User: A binder for this chitin-binding type-2 domain protein from scallops (Pectinidae) has to cover exposed hydrophobic side chains while accommodating the charges and backbone groups between them. How does this 75-residue helical minibinder approach that?

Target: MVVLVLLFSAIFATGTPYECATNSSQNVEIGCRAYFRCLNGVGTLIDCTTINPQFVYNSAIGHCDDELNVAPPCGQQKDCTNKGDRSYADKDNSCLSYYTCNRDTFFGHNKCSPGLVFDEHLQTCNWPVNVDPPCGTHGTT

Starting binder: SLKKEIKKIYKKYEENKEKVKKVAKELGKSKDPKLRALAKVLPDIYKKMPEGNEREQFFLLNIAKEVFVIIEGLN

Folding the sequences together gives this model.
């Protein structure tokens, strides 16, 4: 019985277990919609959108939650009426995050990796020196 | 389209696995815990991207594309 339990645990492990610090169990947000959970040296990626497409990581409670319960930028609602199928920088958050419109529908916010800002021309996060003002510094003296 | 972009980026990942591994190694050295966490989960990002719901696909696609921006900045 113990051997079967160990085999099933190995077989049914979802996602790759990741080594992480045993002296910290602090969750780490990845964009708005996922977080890395470290428990007793074992890390797991938790993707909130697989629970519910409107779920984001709520750092105040330490797990996934409805975006309506989460502080800006991740929980801020946007009007995507007539905005085309593209993403827009969150200028109120120094372009460190962005939101996506698709078929006039708001598809939520995401965050750039640390050090990057959203590049509306490339439609991805990019190094600030390569991004035009106001989000970046490309072409400034 | 989203579906076309996903196929394009997944193909680029398949062709550049060693560069992605190198970026993950460099991100894993970062003082920023968000970059270290990203480094650990990169392969799962690419693996999950084609299979998700549409909101998940937009989220994962943007992270997947960002990795290649990071690669270009390291060169």
């Amino acid at each position: 019985m113990v051997v079967l339990v160990l085999l099933f645990s190995a077989i049914f492990a979802t996602g790759t277990p990741y080594e992480c610090a045993t002296n910290s169990s602090q969750n780490v947000e990845i964009g708005c919609r996922a977080y890395f959970r470290c428990l007793n040296g074992v890390g797991t990626l938790i993707d909130c959108t697989t629970i519910n497409p409107q779920f984001v990581y709520n750092s105040a409670i330490g797990h996934c939650d409805d975006e309506l319960n989460v502080a800006p930028p991740c929980g801020q609602q946007k009007d995507c009426t007539n905005k085309g199928d593209r993403s827009y920088a969150d200028k109120d958050n120094s372009c460190l995050s962005y939101y996506t419109c698709n078929r006039d529908t708001f598809f939520g916010h995401n965050k750039c990796s640390p050090g990057l800002v959203f590049d509306e021309h490339l439609q991805t996060c990019n190094w600030p020196v390569n991004v035009d003002p106001p989000c970046g510094t490309h072409g400034t003296t | 389209s989203l579906k076309k972009e996903i196929k394009k980026i997944y193909k680029k990942y398949e062709e550049n696995k060693e560069k992605v591994k190198k970026v993950a190694k460099e991100l894993g050295k970062s003082k920023d815990p968000k970059l270290r966490a990203l480094a650990k989960v990169l392969p799962d990002i690419y693996k999950k991207m084609p299979e998700g719901n549409e909101r998940e696909q937009f989220f994962l696609l943007n992270i997947a594309k960002e990795v290649f921006v990071i690669i270009e900045g390291l060169n």

Expert: Its second and third helices supply most contacts. Every effect I describe rests on structure prediction, so structures and outcomes alike are computed, not measured. Each variant is compared with the parent sequence, the best design so far. Replacements are always in the binder.

User: Is the interaction likely to be reinforced by L35->F/E56->S?

Expert: Yes, likely reinforced, and this becomes the parent sequence. Binder S56 hydrogen-bonds to target D47, where glutamate put two negative charges together. Binder F35 covers target S113 as well as P114. Either replacement could contribute.

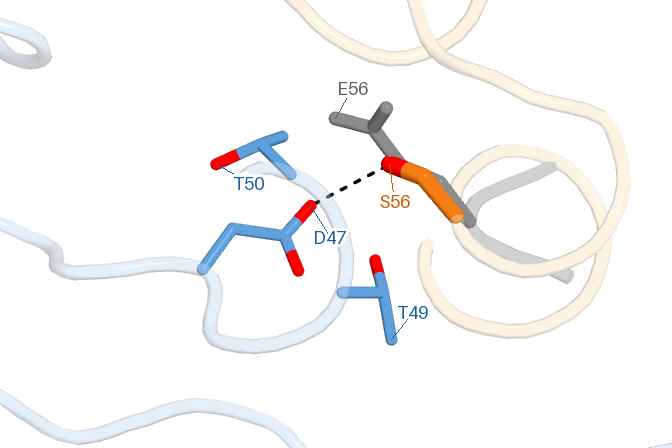
E56->S beside target D47, T49 and T50, with the old side chain gray, the new orange and target residues blue. In every panel, a dashed line is a polar contact in that particular model; the text follows the consensus of the predictions, so the two can differ.

User: Does the K40->R/N53->Y/E66->D variant bind better or worse than the parent sequence?

Expert: Much worse, by prediction. The shorter D66 loses target L116 and the hydrogen bond to target S113's side chain. R40 gives up target F36 and a bond to E19's backbone. Y53's packing against target T50 apparently cannot compensate.

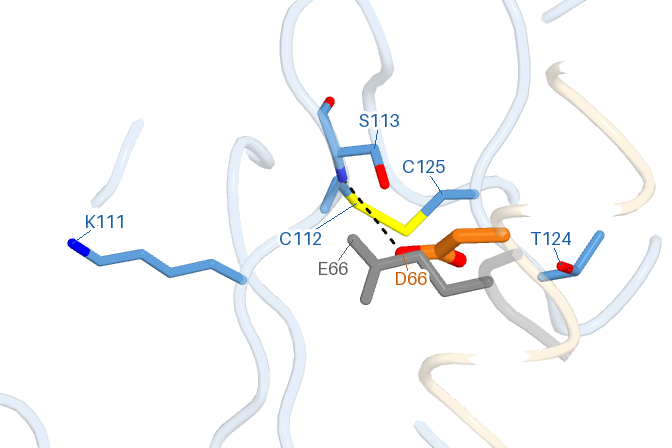
E66->D near target S113 and C125, with the old binder superimposed on the new pose.

User: Is binding preserved in P33->E/K65->E?

Expert: No, predicted binding falls sharply. Binder position 33 only grazes the target either way. K65 donates a hydrogen bond to target Q123's backbone and rests against T124; glutamate cannot donate that bond, which may explain the loss.

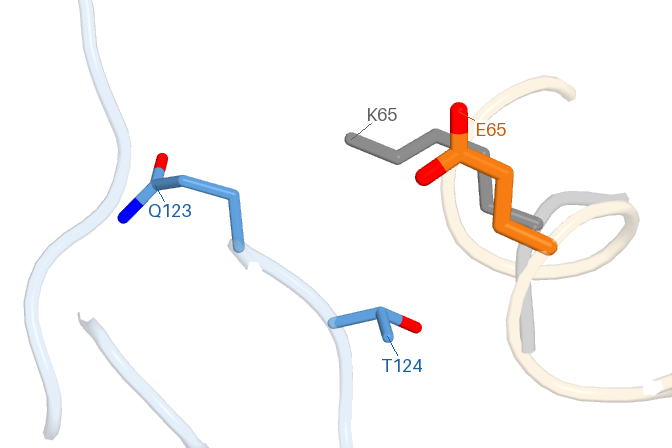
K65->E beside target Q123 and T124.

User: Is K48->E/E54->R/R55->K/N62->R likely to strengthen the interaction?

Expert: No, it is likely badly undermined, with no reliable placement. In the parent sequence, E54 pairs with target R103 and N62 hydrogen-bonds to target Y98. Arginines could bring repulsion at the first site and crowding at the second.

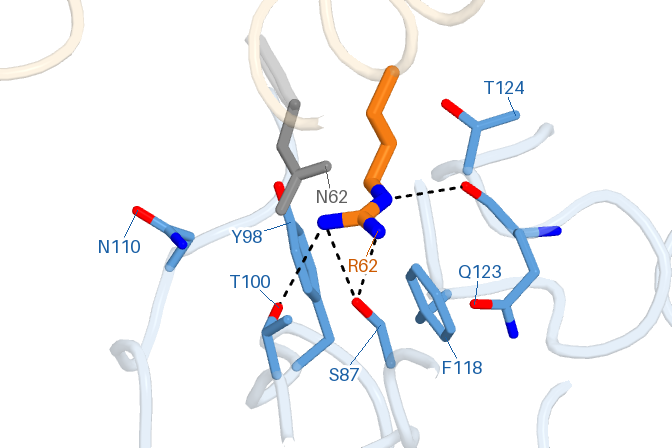
N62->R among target Y98, T100 and N110.

User: Tell me whether K34->Q/E54->L/E66->D binds better or worse.

Expert: Far worse, in the model. L54 still touches target F107 but cannot bond to N102 or R103. Q34 loses target E29 and P114. D66 keeps glutamate's contacts here, so suspicion falls more on the other two.

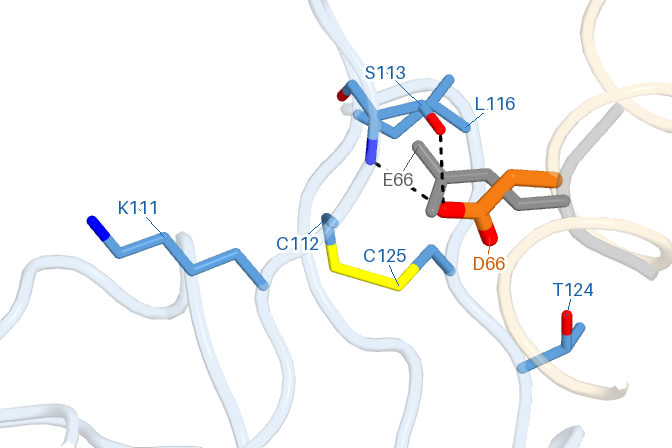
E66->D beside target S113, L116 and C125.

User: Does binding survive E54->G/E66->Q?

Expert: No, it is predicted to drop steeply, and the pose is uncertain. Both replacements remove a carboxylate, one paired with target R103, the other bonded to target S113. Glycine may also loosen the third helix.

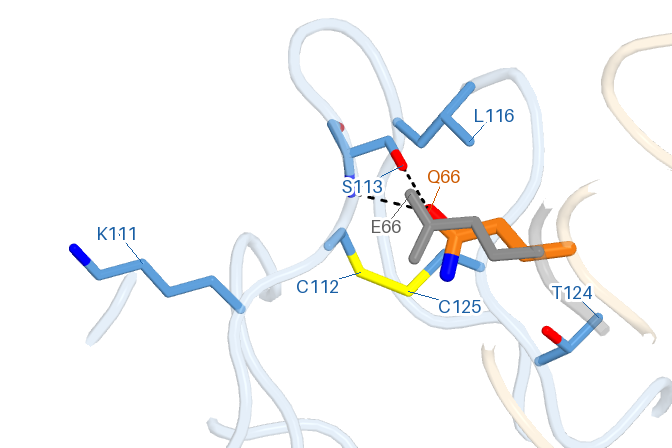
E66->Q near target S113, L116 and T124.

User: Is D44->Q/R55->Y/G73->A likely to reinforce the interaction?

Expert: Yes, likely reinforced, giving the next parent sequence. Q44 trades hydrogen bonds with target T16 and Y18 for bonds to the backbone of G43 and L45. Y55's ring lies against target P53 and F107, as arginine did, and adds T49. A73's methyl group reaches target W127. Their separate contributions are unknown.

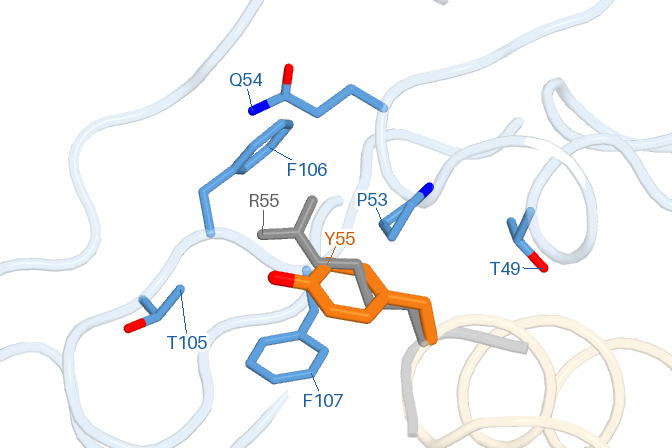
R55->Y beside target T49, P53 and F107.

User: Is binding better or worse with F35->Y/I63->L?

Expert: Neither; predicted binding looks about equal, so the parent sequence stays. Y35 adds a hydrogen bond to target P114's backbone and L63 packs against target I30, while binder K40 loses its bond to target E19. These may offset one another.

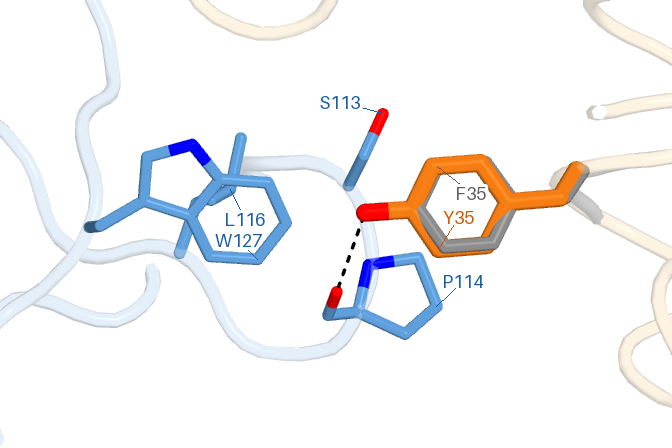
F35->Y next to target S113 and P114.

User: Is binding preserved in A39->G/F58->R/I63->L?

Expert: No, the model has it reduced. R58 hydrogen-bonds to target N102 but loses phenylalanine's packing on T100, suggesting this patch suits a ring. L63 again meets target I30. G39 makes no lasting contact, though it could weaken its helix.

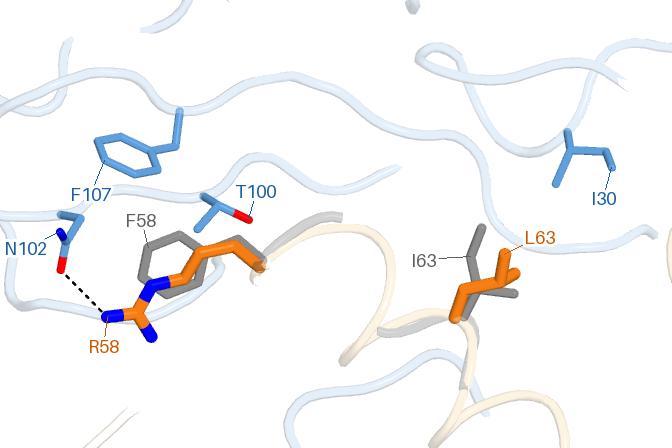
F58->R and I63->L with target I30, T100, N102 and F107.

User: Would A37->K/L38->R/Q44->K/K48->R reinforce the interaction?

Expert: No, it is likely severely undermined, and the binder shifts. K37 loses alanine's fit against target V28 and F36, and K44 loses glutamine's backbone bonds. R38 finds target K111's backbone, but R48 holds nothing. Long, charged side chains seem ill suited to this largely nonpolar patch.

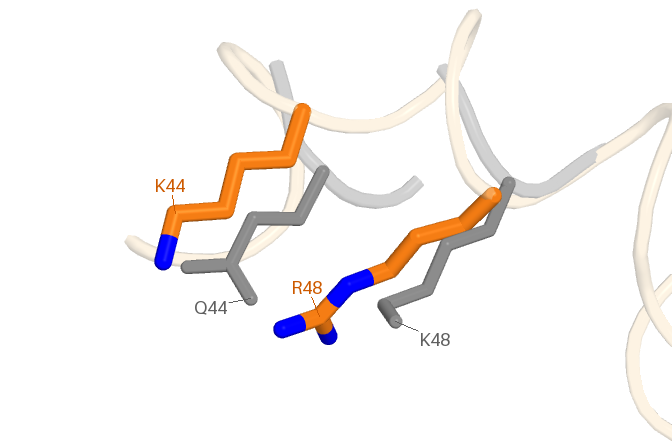
Q44->K and K48->R, with the old binder superimposed on the new pose and no target residue close enough to draw.

User: Tell me whether K48->V/E54->Q leaves the binder holding the target better or worse than the parent sequence.

Expert: Worse, as modelled. V48 gains target T16 and F36, but the pose moves. Q54 keeps target F107 while losing N102 and the R103 salt bridge. Since glutamine is about glutamate's size, the missing charge is a plausible cause.

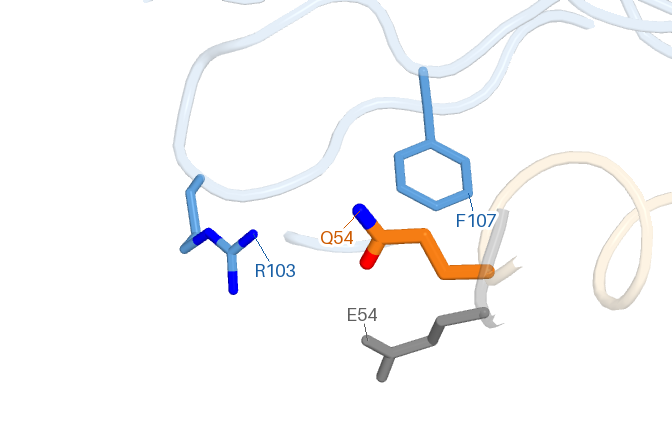
E54->Q near target R103 and F107, with the old binder overlaid on the new pose.

User: Is binding maintained in F59->N/I63->F?

Expert: No, expected binding is greatly reduced, with no dependable pose. Binder F59 normally nestles against target R33, A34 and N110, a space asparagine probably underfills. F63 adds bulk where isoleucine just brushes target I30.

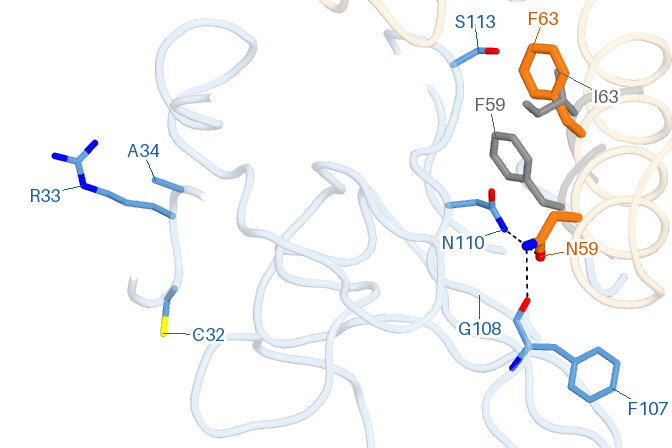
F59->N and I63->F near target R33, A34 and N110.

User: Is the interaction likely to gain from Q44->L/E54->V/Y55->F/S56->Y?

Expert: No, it likely suffers heavily, and the model cannot place the binder confidently. L44 and V54 cannot make their predecessors' polar bonds, and Y56 puts a large ring where serine fits beside target D47. The milder Y55->F cannot be judged separately.

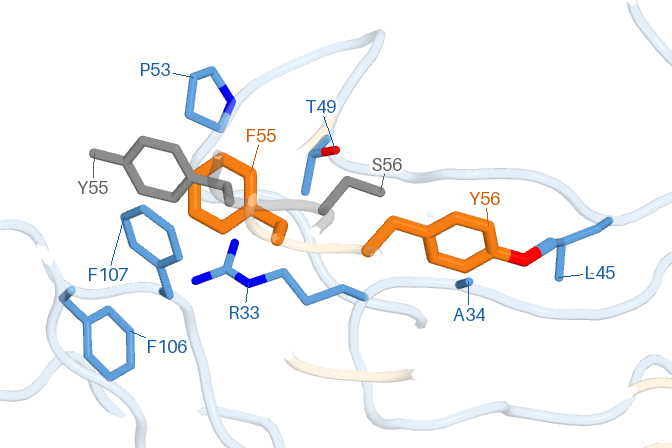
Y55->F and S56->Y near target T49, P53 and F107.

User: Is P33->R/A37->Q/E54->P/I63->P better or worse at binding?

Expert: Predicted to be much worse, without a trustworthy pose. Two prolines may disrupt the third helix, one also removing the partner of target R103. Q37 may crowd target V28 and F36.

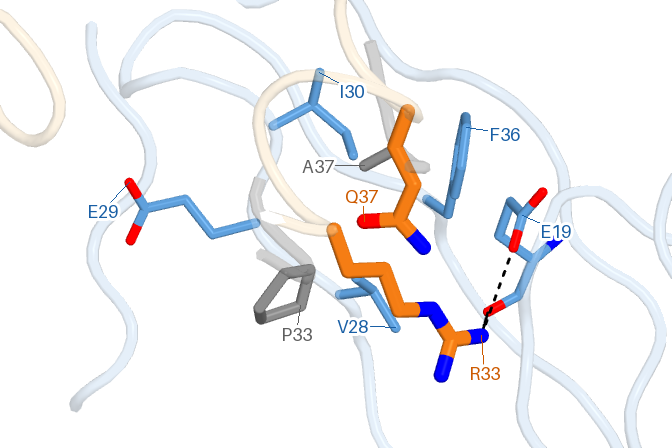
A37->Q and P33->R near target V28, I30 and F36.

User: Is binding preserved in L60->R/E66->D?

Expert: No, computed binding drops sharply and the placement is unresolved. R60 introduces charge at the interface's edge, near target L45 and D47. D66 shortens a side chain spanning target S113, L116 and C125. Either could be responsible.

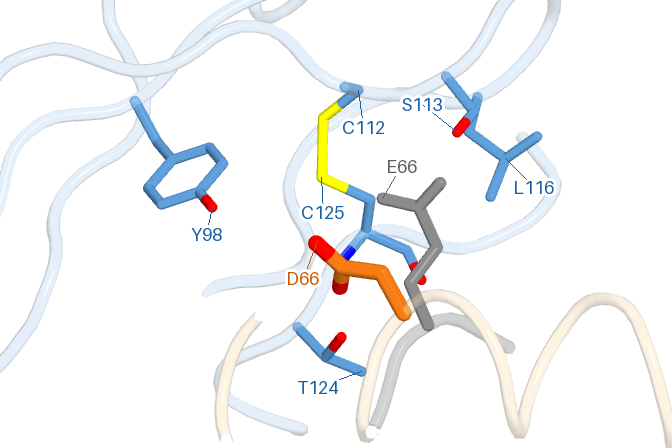
E66->D near target S113, L116 and C125, with the variant overlaid on the earlier pose.

User: Is E26->I/K34->E/F35->Y/K40->A likely to reinforce the interaction?

Expert: Yes, likely reinforced, and it becomes the parent sequence. E34 gives up a salt bridge with target E29 but ends a like-charge encounter with K111. Y35 bonds to target P114's backbone, A40 retains target F36, and I26 makes no steady contact. Binder N62 switches its hydrogen bonding from target Y98 to T100 and N110. Y35 brought no clear gain alongside L63, so the other replacements may matter here.

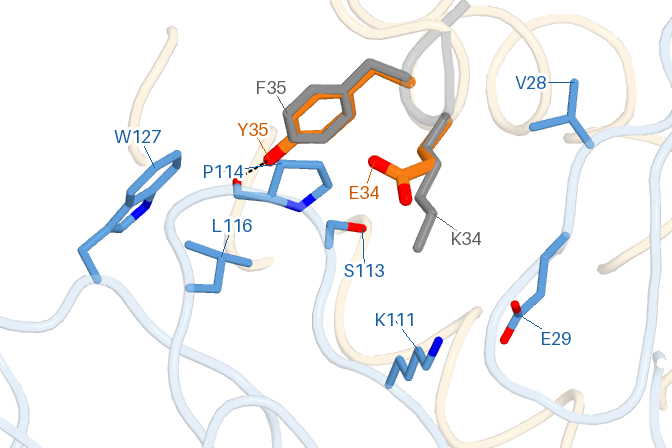
K34->E and F35->Y beside target E29, K111 and P114.

User: Does the E54->W/N62->H variant bind the target better or worse?

Expert: Far worse, by prediction. Both rings find packing, W54 on target F107 and H62 on target Y98, but the salt bridge to R103 and hydrogen bonds to T100 and N110 vanish. Bulk seems a poor substitute for polar pairing.

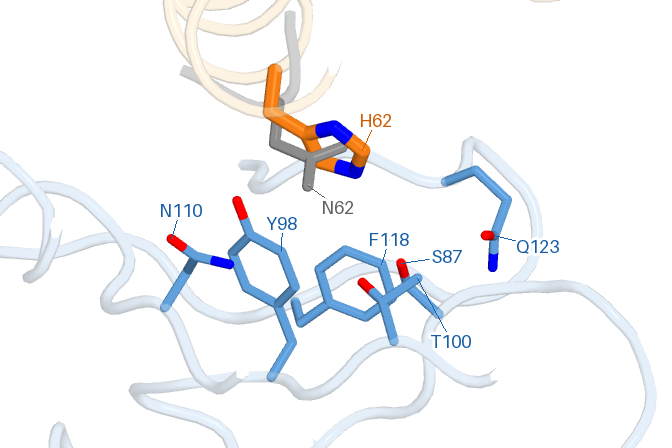
N62->H among target Y98, T100 and N110.

User: Is binding preserved in Y55->K/F58->T/F59->W/V69->N?

Expert: No, it is predicted to weaken. W59 adds a hydrogen bond to target D47, and N69 one to target C125's backbone. However, K55 loses target T49, and T58 loses target N102 and F107. Lost aromatic packing may outweigh the new bonds.

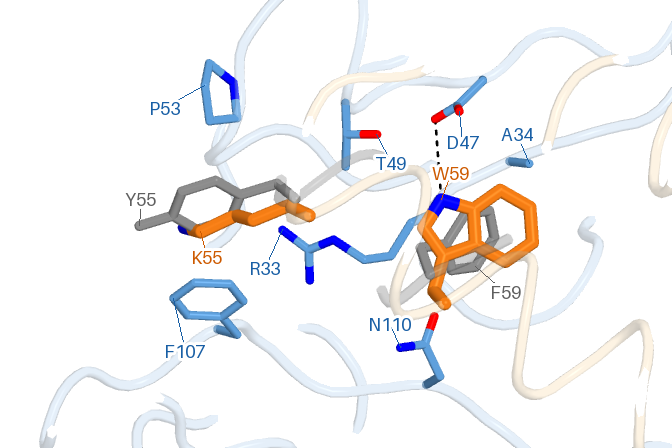
F59->W and Y55->K near target R33, D47, P53 and F107.

User: Is Q44->S/I45->F/E54->R/Y55->P likely to strengthen the interaction?

Expert: No, likely greatly weakened, with the binder displaced. S44 loses the bonds to target G43 and L45, while F45 and R54 have no stable partners. P55 gives up tyrosine's packing on target T49, P53 and F107, and may distort the helix.

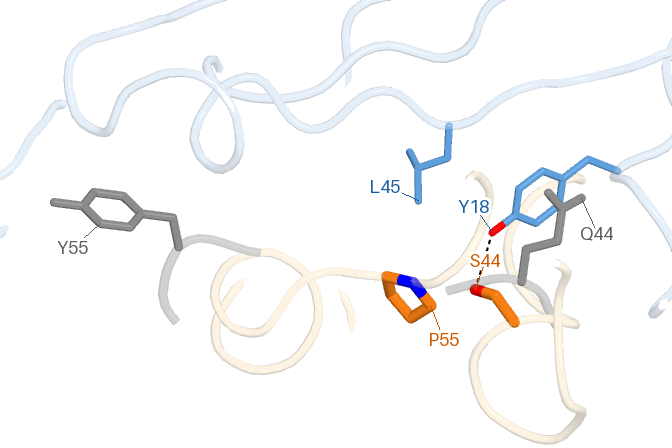
Y55->P and Q44->S near target Y18 and L45, with the old binder superimposed on the new pose.

User: Which design comes out best, and what does this target want?

Expert: The best carries E26->I/K34->E/L35->Y/K40->A/D44->Q/R55->Y/E56->S/G73->A. Its interface is confidently modelled, and its predicted binding is far better than the starting binder's.

Final binder: SLKKEIKKIYKKYEENKEKVKKVAKILGKSKDPEYRALAAVLPQIYKKMPEGNEYSQFFLLNIAKEVFVIIEALN

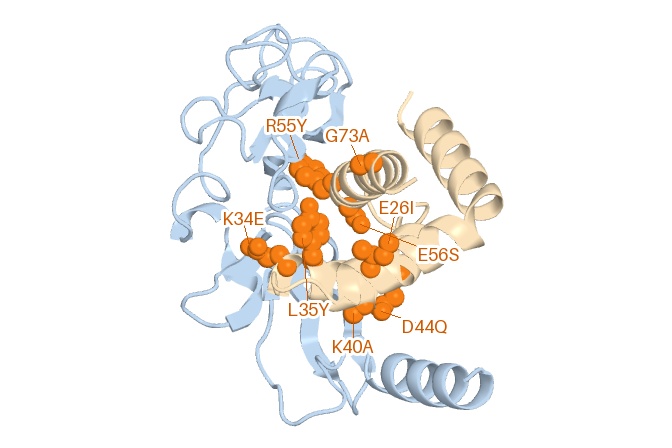
The whole final complex, with the target pale blue, the binder pale orange and side chains that differ from the start as orange spheres.

The predictions favor an aromatic center on the third helix: binder Y55 and F58 around target F107, and F59 against target R33 and A34. Around it they favor matched polar groups: binder E54 for target R103, a small S56 for target D47, N62 for target T100 and N110, K65 for target Q123's backbone, and E66 for target S113. Binder A73 adds a contact with target W127.

On the second helix, they favor a ring at 35 over target P114, small side chains at 37 and 40 against target F36, and glutamine at 44 for the backbone of target G43 and L45.

They disfavor like charges facing target D47, R103 or K111, added positive charges around 37 and 44, bulk at 62, and prolines in the third helix. Every variant replacing E54 or E66 has weaker predicted binding. Since replacements always come in groups, these preferences remain inferences.